Minibinder variants against a Lysobacter response regulator

This site on a Lysobacter response regulator asks a binder to cover a largely nonpolar helix face while living with the acidic side chains around it. Burying the first is generally favorable, but burying a carboxylate without a partner is costly.

Target sequence: MPVCLTEDPMHPQNDLDGLRLLLVEDEYVLALGITDVLVDAGADVLGPVGSVSDALSLVEQIPEIDAAVLDVNLAGETIYPVADALQARGVPFLFATANERAQLPERFADVPLCHKPFDVATFRSVLAHLRVPRLPPVA

Starting binder, 70 residues: RRRRRVRRRLFREFLNSLNPEEAEKATERYLRFMGEALDNPEVDPEFKGILRDVLADYIELYEEYKRRRQ

Backbone model:
């Protein structure tokens, strides 16, 4: 009866190692669940924060943000000012949404959109690829 | 585990920023959210396991918070 399950090879250990990731999510228990996933992958989480004003403050205060996870639906606010600030600094990010499709402004058409509730493996993979797209291909 | 240390620190900081009335309301909201998430078949089972661990630590720290305020 017991099947000896090996470790999931699609969960590379520490695939976000050393990255400083901003998390903007207003549901605090969910934010800490996401933080747990990110820390398990090796990341340092900036925040989490639950408002546009707090997120903008962190973007202004922290010079080394490697990537961000931005909840589209923040307590009746739009996240787009935070996204604009990150783009101005060249910080990659993804949007998270509870709805199957948010109407994103066209300027964000190439930004990955992840649906909540997250598949943990997919979520980590999308984040890992955000930090890589700015690197040239390996020869 | 490093992730448990991080979340417990964040919970202590969060609770310590609140008065007892605010903490009670936040706790009620989090328990409701957690119940809905754990009952939702679309939530990844691995993530449900993470949420259960998060909730268990929160409850422990909230009980500690209440004892300190008596």

The structures described here are models, and every verdict on binding comes from calculation, with no experiment behind it.

The target's helix presents Tyr28, Val29, Leu30, Leu32, Gly33, Ile34, Val37 and Val39, bordered by its Glu27, Asp36, Asp40 and Asp44. Target Pro117, Asp119 and Val120 form an adjoining patch. The binder meets this surface with three helices and two loop segments. Every swap is in the binder, and each mutant is compared with the baseline, meaning the best design up to that point.

1. Asp44Ala sends computed binding sharply down. In the baseline, this binder loop aspartate lies against target Asp119 and hydrogen bonds to the backbone of target Val120. Alanine removes both the close approach of like charges and the hydrogen bond, and the mutant cannot be placed reliably on the target. The bond probably outweighs the repulsion, and aspartate stays.

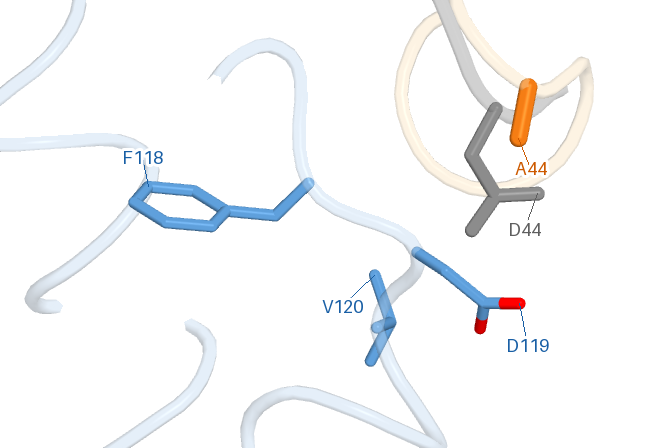
Asp44Ala overlaid on the baseline pose, with the old side chain in gray, the new one in orange and target Phe118, Asp119 and Val120 in blue. Throughout, dashed lines are the polar contacts of just the one model drawn; the text goes by what most predictions agree on, which may be fewer bonds.

2. Arg3Pro/Phe33Val scores above the baseline and replaces it. At the start of binder helix 1, proline gives up arginine's salt bridges to target Asp36 and Asp40 but still rests on both and on Val39. In helix 2, valine keeps phenylalanine's contacts with target Glu27 and Leu30, while binder Leu51 takes over from Phe47 against that leucine. Proline often suits a helix's first turn, and valine may allow a closer approach, but neither swap can be credited alone.

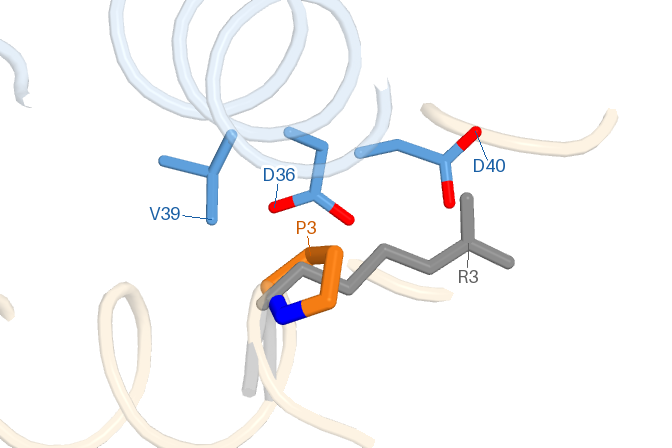
Arg3Pro beside target Asp36, Val39 and Asp40.

3. Tyr30Phe is predicted to boost binding and is carried forward. Either ring, projecting from binder helix 2, lies against target Tyr28 and Val29, and binder Val33 now reaches that valine too. The swap removes only a hydroxyl, which suggests that this nonpolar spot prefers a ring with no polar group to satisfy.

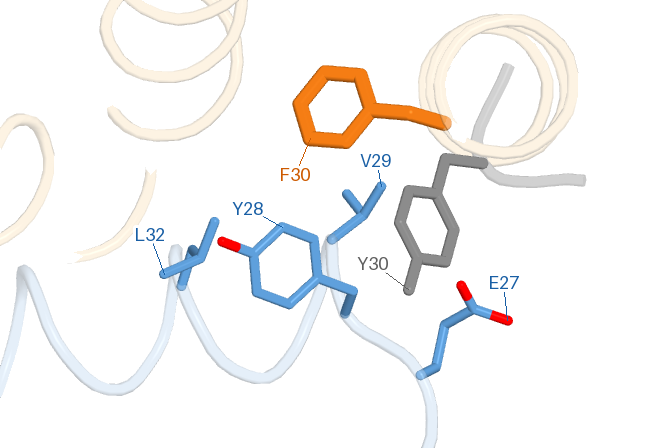
Tyr30Phe with target Glu27, Tyr28, Val29 and Leu32.

4. Phe47Leu is expected to hurt binding badly. From binder helix 3, phenylalanine spans Leu30, Gly33, Ile34 and Val37 on the target helix and also reaches target Val120. With leucine, no dependable pose emerges. Glycine leaves a hollow in a helix surface, and a broad ring plausibly fills this one in a way that a smaller, branched side chain cannot.

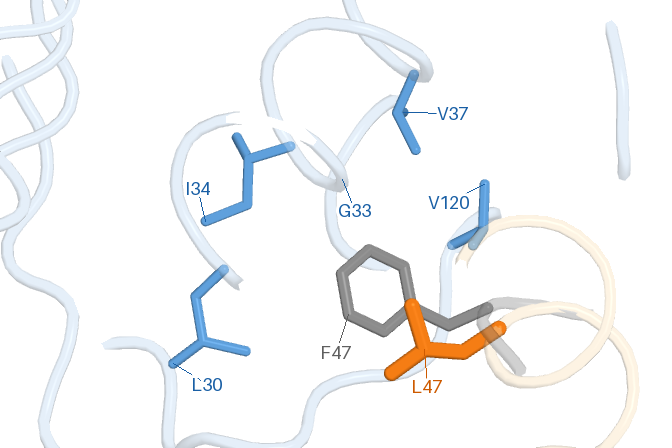
Phe47Leu on the baseline pose, among target Leu30, Gly33, Ile34, Val37 and Val120.

5. With Leu51Arg, computed binding falls steeply. The leucine in binder helix 3 only grazes target Val29 and Gly33, yet the mutant has no convincing docked arrangement. A likely reason is that arginine brings a long, charged group into nonpolar surroundings, perhaps disturbing the binder's own packing too. Light contact does not mean that a position accepts anything.

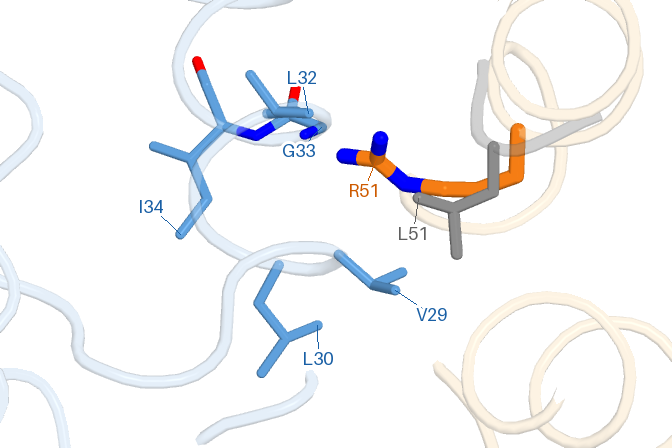
Leu51Arg superimposed on the baseline pose, near target Val29, Leu30, Leu32, Gly33 and Ile34.

6. Ile50Arg scores below the baseline. Isoleucine in binder helix 3 rests on target Asp36. Arginine forms salt bridges with target Asp36 and Asp40, hydrogen bonds to the backbone of the former and touches target Val37. These added contacts do not explain the decline, though the cost of desolvating and ordering a flexible charged side chain may exceed what they return.

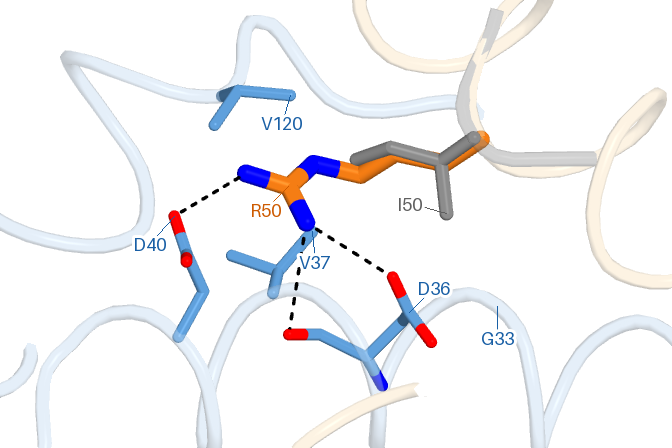
Ile50Arg with target Gly33, Asp36, Val37, Asp40 and Val120.

7. Ala37Leu raises computed binding and joins the baseline. Alanine at this point in binder helix 2 has no consistent contact with the target, whereas leucine reaches target Val29 and Leu30. Farther away, binder Arg2 picks up a hydrogen bond to the backbone of target Ala43. Fuller coverage of the nonpolar patch is the simplest reading of the gain.

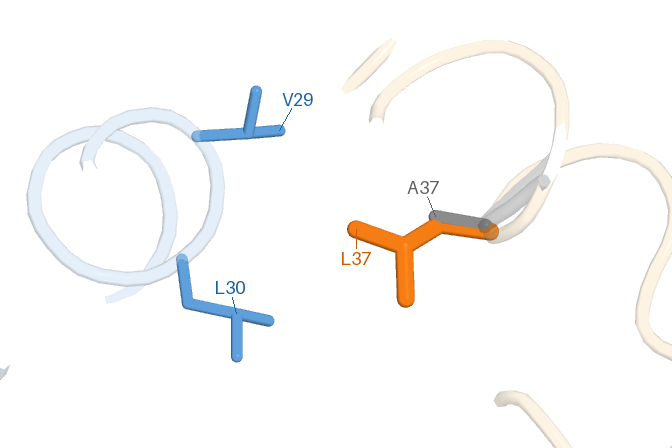
Ala37Leu facing target Val29 and Leu30.

8. Arg2Tyr is predicted to diminish binding greatly. In the binder's N-terminal loop, arginine lies along target Val39, hydrogen bonds to the backbone of target Ala43 and pairs with target Asp44. The tyrosine mutant yields no trustworthy complex. Tyrosine offers bulk and a hydrogen bond donor but no positive charge, which may be what this acidic edge requires.

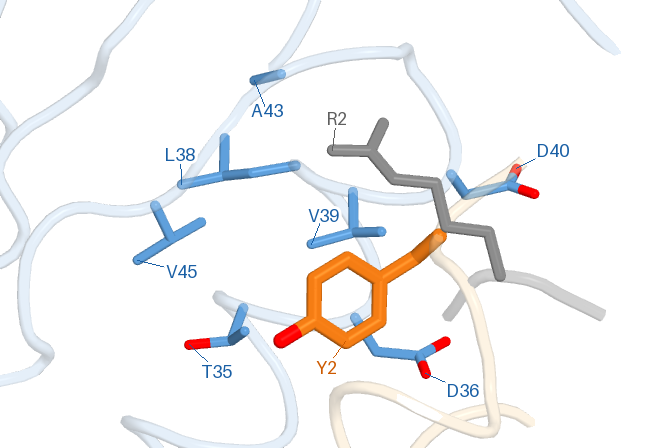
Arg2Tyr placed on the baseline pose, with target Asp36, Val39, Asp40 and Ala43 among the residues drawn.

9. Phe14Met/Glu46Ala leaves computed binding about level, and neither swap is kept. Methionine in binder helix 1 touches target Tyr28 as phenylalanine does, and alanine in helix 3 preserves the contact with target Val120. Neither the ring nor the charge appears essential, although opposing effects could cancel within the pair.

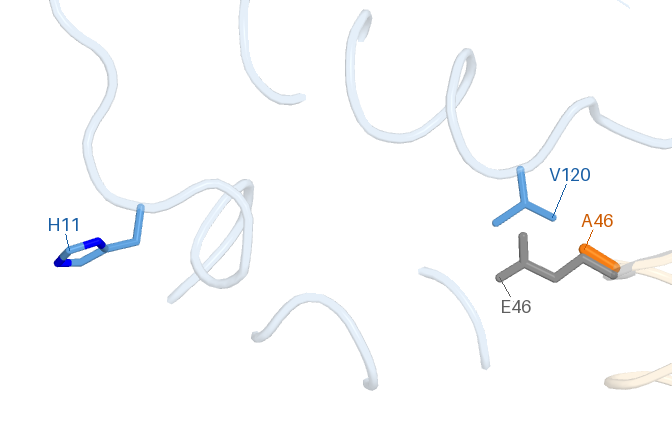
Glu46Ala near target His11 and Val120.

10. Val54Ala scores about the same as the baseline, which stays in place. Valine in binder helix 3 just brushes target Leu32 and Gly33, and alanine makes no lasting contact. That marginal touch seems to contribute little.

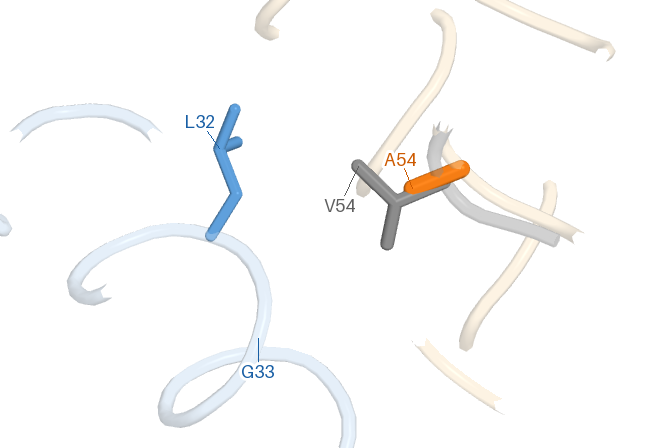
Val54Ala opposite target Leu32 and Gly33.

11. Under Arg2His/Leu10Asn, computed binding goes far down. The baseline has binder Arg2 on target Val39, Ala43 and Asp44, and binder Leu10, in helix 1, on target Leu32 and Pro48. The mutant's placement is uncertain. Histidine is shorter than arginine and mostly neutral, while asparagine puts an amide on a nonpolar surface, so either or both could be responsible.

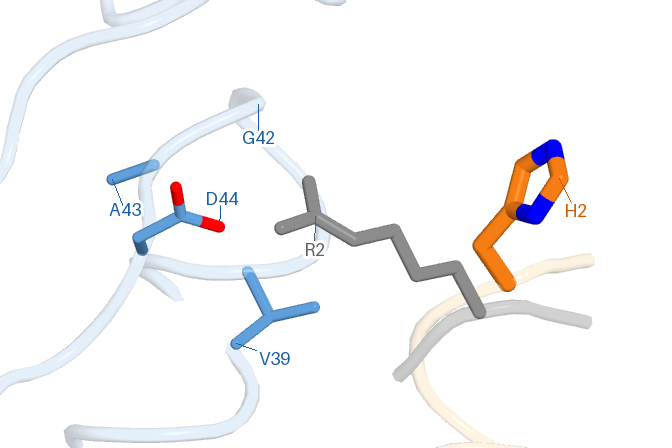
Arg2His with target Val39, Gly42, Ala43 and Asp44.

12. Arg1Asp/Leu37Met makes no clear difference to predicted binding and is not adopted. The binder's first residue loses its salt bridge to target Asp40, and methionine only skims target Val29 and Leu30, where leucine sits more firmly. Tolerance of a charge reversal suggests that the terminal salt bridge matters little in this baseline, though that swap is not tested alone.

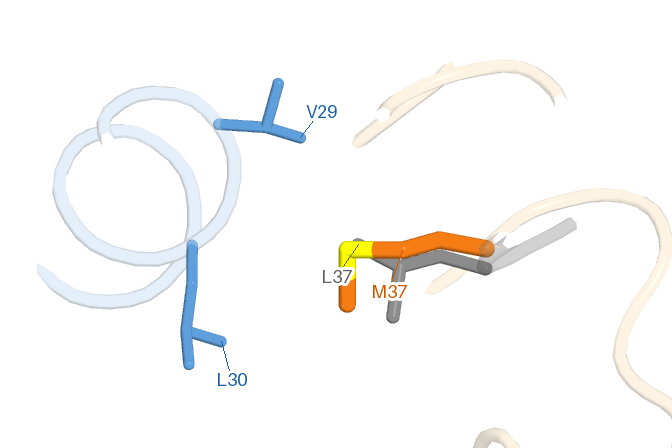
Leu37Met next to target Val29 and Leu30.

13. Glu46Phe scores far below the baseline. Glutamate near the start of binder helix 3 touches target Val120, and with phenylalanine the modelled binder finds no secure position. Because alanine is tolerated here in mutant 9, lost charge is an unlikely cause. More probably the rigid ring is too bulky for this edge of the interface.

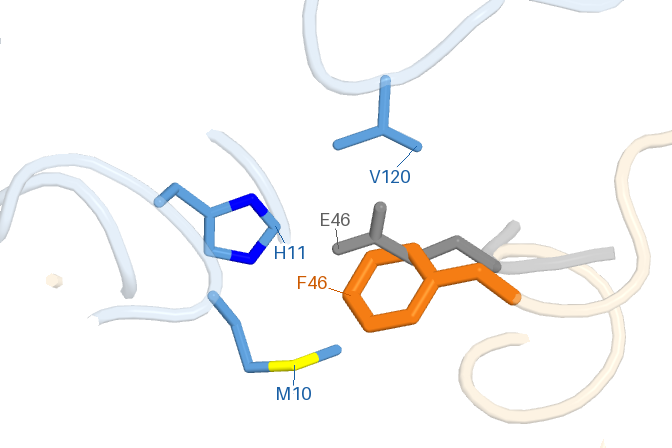
Glu46Phe overlaid on the baseline pose, by target Met10, His11 and Val120.

14. Pro3Tyr is expected to hurt binding severely. Proline sits on target Val39 and Asp40, whereas tyrosine contacts target Asp36 and Val39. The neighboring binder Arg2 also loses its hold on target Val39, Ala43 and Asp44. The ring, or the loss of proline's backbone constraint, seems to displace the N-terminal segment, so the damage may be largely indirect.

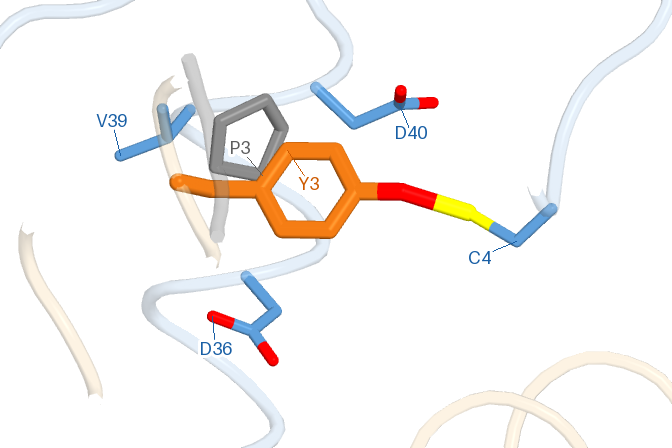
Pro3Tyr with target Cys4, Asp36, Val39 and Asp40.

15. Val33Leu brings a large drop in computed binding. Both side chains touch target Glu27 and Val29 from binder helix 2, so the contacts offer no explanation. Leucine's longer reach may fit poorly between the helices, an idea compatible with the earlier move from phenylalanine to valine, though not proved by it.

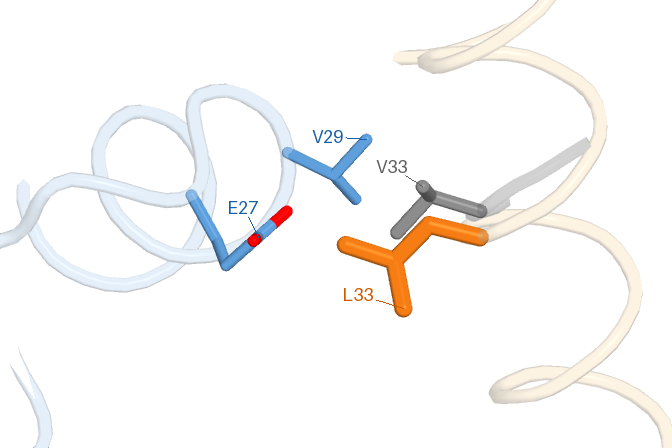
Val33Leu alongside target Glu27 and Val29.

16. Arg2Ile is predicted to diminish binding markedly, and no reliable pose results. Isoleucine could in principle cover target Val39, but its side chain can supply neither arginine's hydrogen bond to target Ala43 nor the salt bridge to target Asp44. Together with the tyrosine and histidine mutants, this points to a need for length and positive charge in this baseline.

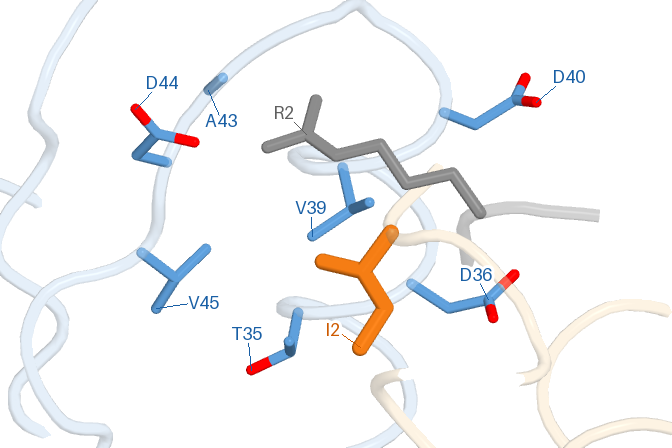
Arg2Ile set on the baseline pose, with target residues including Val39, Asp40, Ala43 and Asp44.

17. Val33Asp lowers computed binding. Valine contacts target Glu27 and Val29, while aspartate keeps only a faint touch on the latter, and binder Arg29 loses its salt bridge to target Glu27. The new carboxylate probably repels that glutamate and may compete for the arginine. Valine is retained.

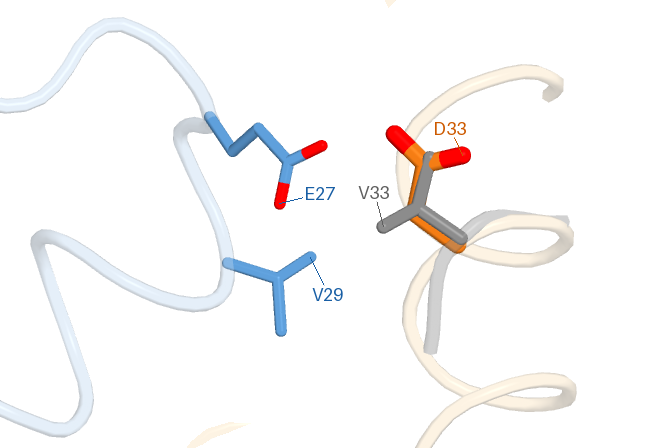
Val33Asp near target Glu27 and Val29.

18. Met34Gly is expected to help binding and enters the baseline. Methionine in binder helix 2 lies against target Val29, glycine hardly reaches it, and binder Leu37 loses contact with it as well. The contacts do not account for the gain, and glycine usually destabilizes a helix. Relief of crowding is one possibility.

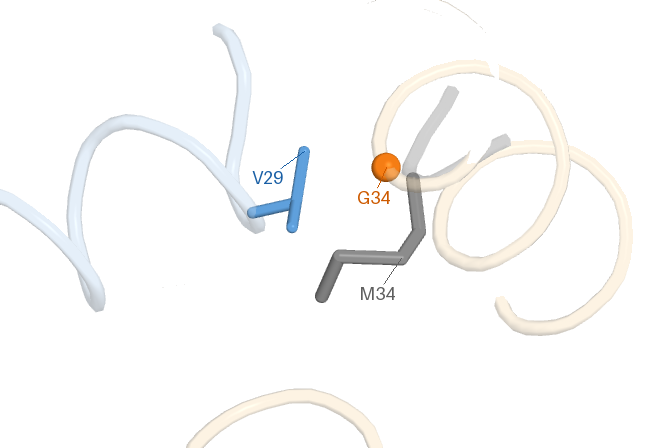
Met34Gly across from target Val29.

19. Glu46Asp scores roughly even with the baseline, so glutamate remains. The shorter acid keeps the charge but reduces the contact with target Val120 to a light touch. Taken with alanine and phenylalanine, it suggests that this binder position adds little grip and mainly needs to avoid bulk.

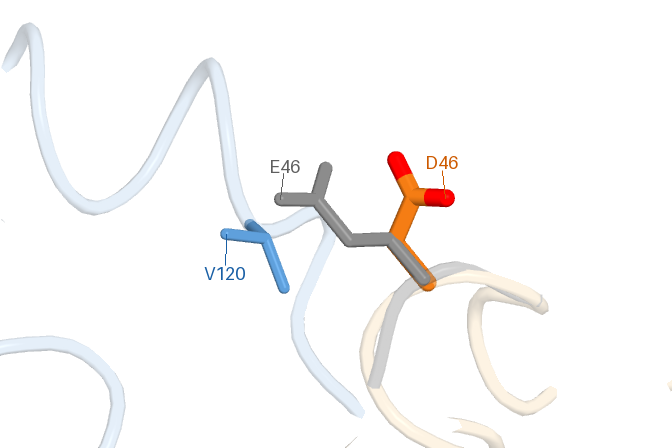
Glu46Asp beside target Val120.

The highest-ranked design is mutant 18, which carries Arg3Pro/Tyr30Phe/Phe33Val/Met34Gly/Ala37Leu. Its computed binding is far above that of the start, and its interface is predicted with confidence.

Final sequence: RRPRRVRRRLFREFLNSLNPEEAEKATERFLRVGGELLDNPEVDPEFKGILRDVLADYIELYEEYKRRRQ

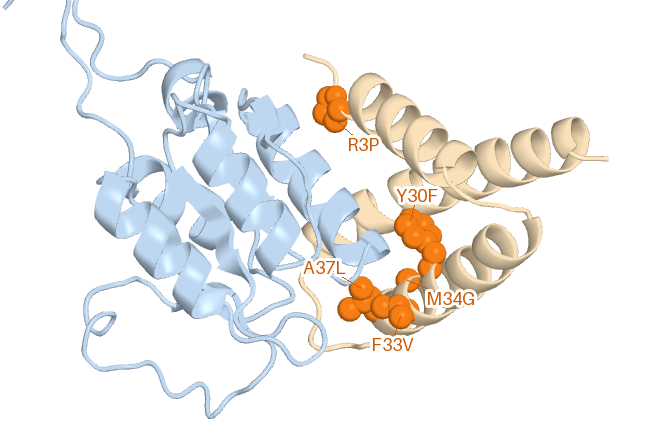
The whole final complex, with the target in pale blue, the binder in pale orange and side chains that differ from the start as orange spheres.

The predictions favor a closely fitted nonpolar center. Binder Phe47 covers the surface around target Gly33 and links it to target Val120, and leucine is no substitute. Around target Tyr28 and Val29, the preferred binder residues are phenylalanine at 30, compact valine at 33 and glycine at 34. Leucine is favored over alanine at binder position 37, although it has no steady target contact in the final model. Binder Leu10, Phe11 and Phe14 together cover target Tyr28 and Leu32, but their separate contributions are untested.

At the rim, the models favor particular polar partners: binder Asp44 for the backbone of target Val120, and Arg2, followed by Pro3, at the binder's N terminus. In the final model it is binder Arg1, in place of Arg2, that pairs with target Asp44, also reaching target Asp17 and the backbone of Gly42, so the exact arrangement of this end is uncertain. Binder Arg7 and Arg29 keep their salt bridges to target Asp36 and Glu27.

The predictions disfavor aspartate or leucine at binder position 33, arginine at 50 or 51, and aromatic rings at 2, 3 or 46. Smaller side chains appear acceptable at binder positions 46 and 54. Acidic as this target is, extra salt bridges do not guarantee better computed binding, and the gains traceable to single swaps all come from adjusting the fit around its nonpolar face.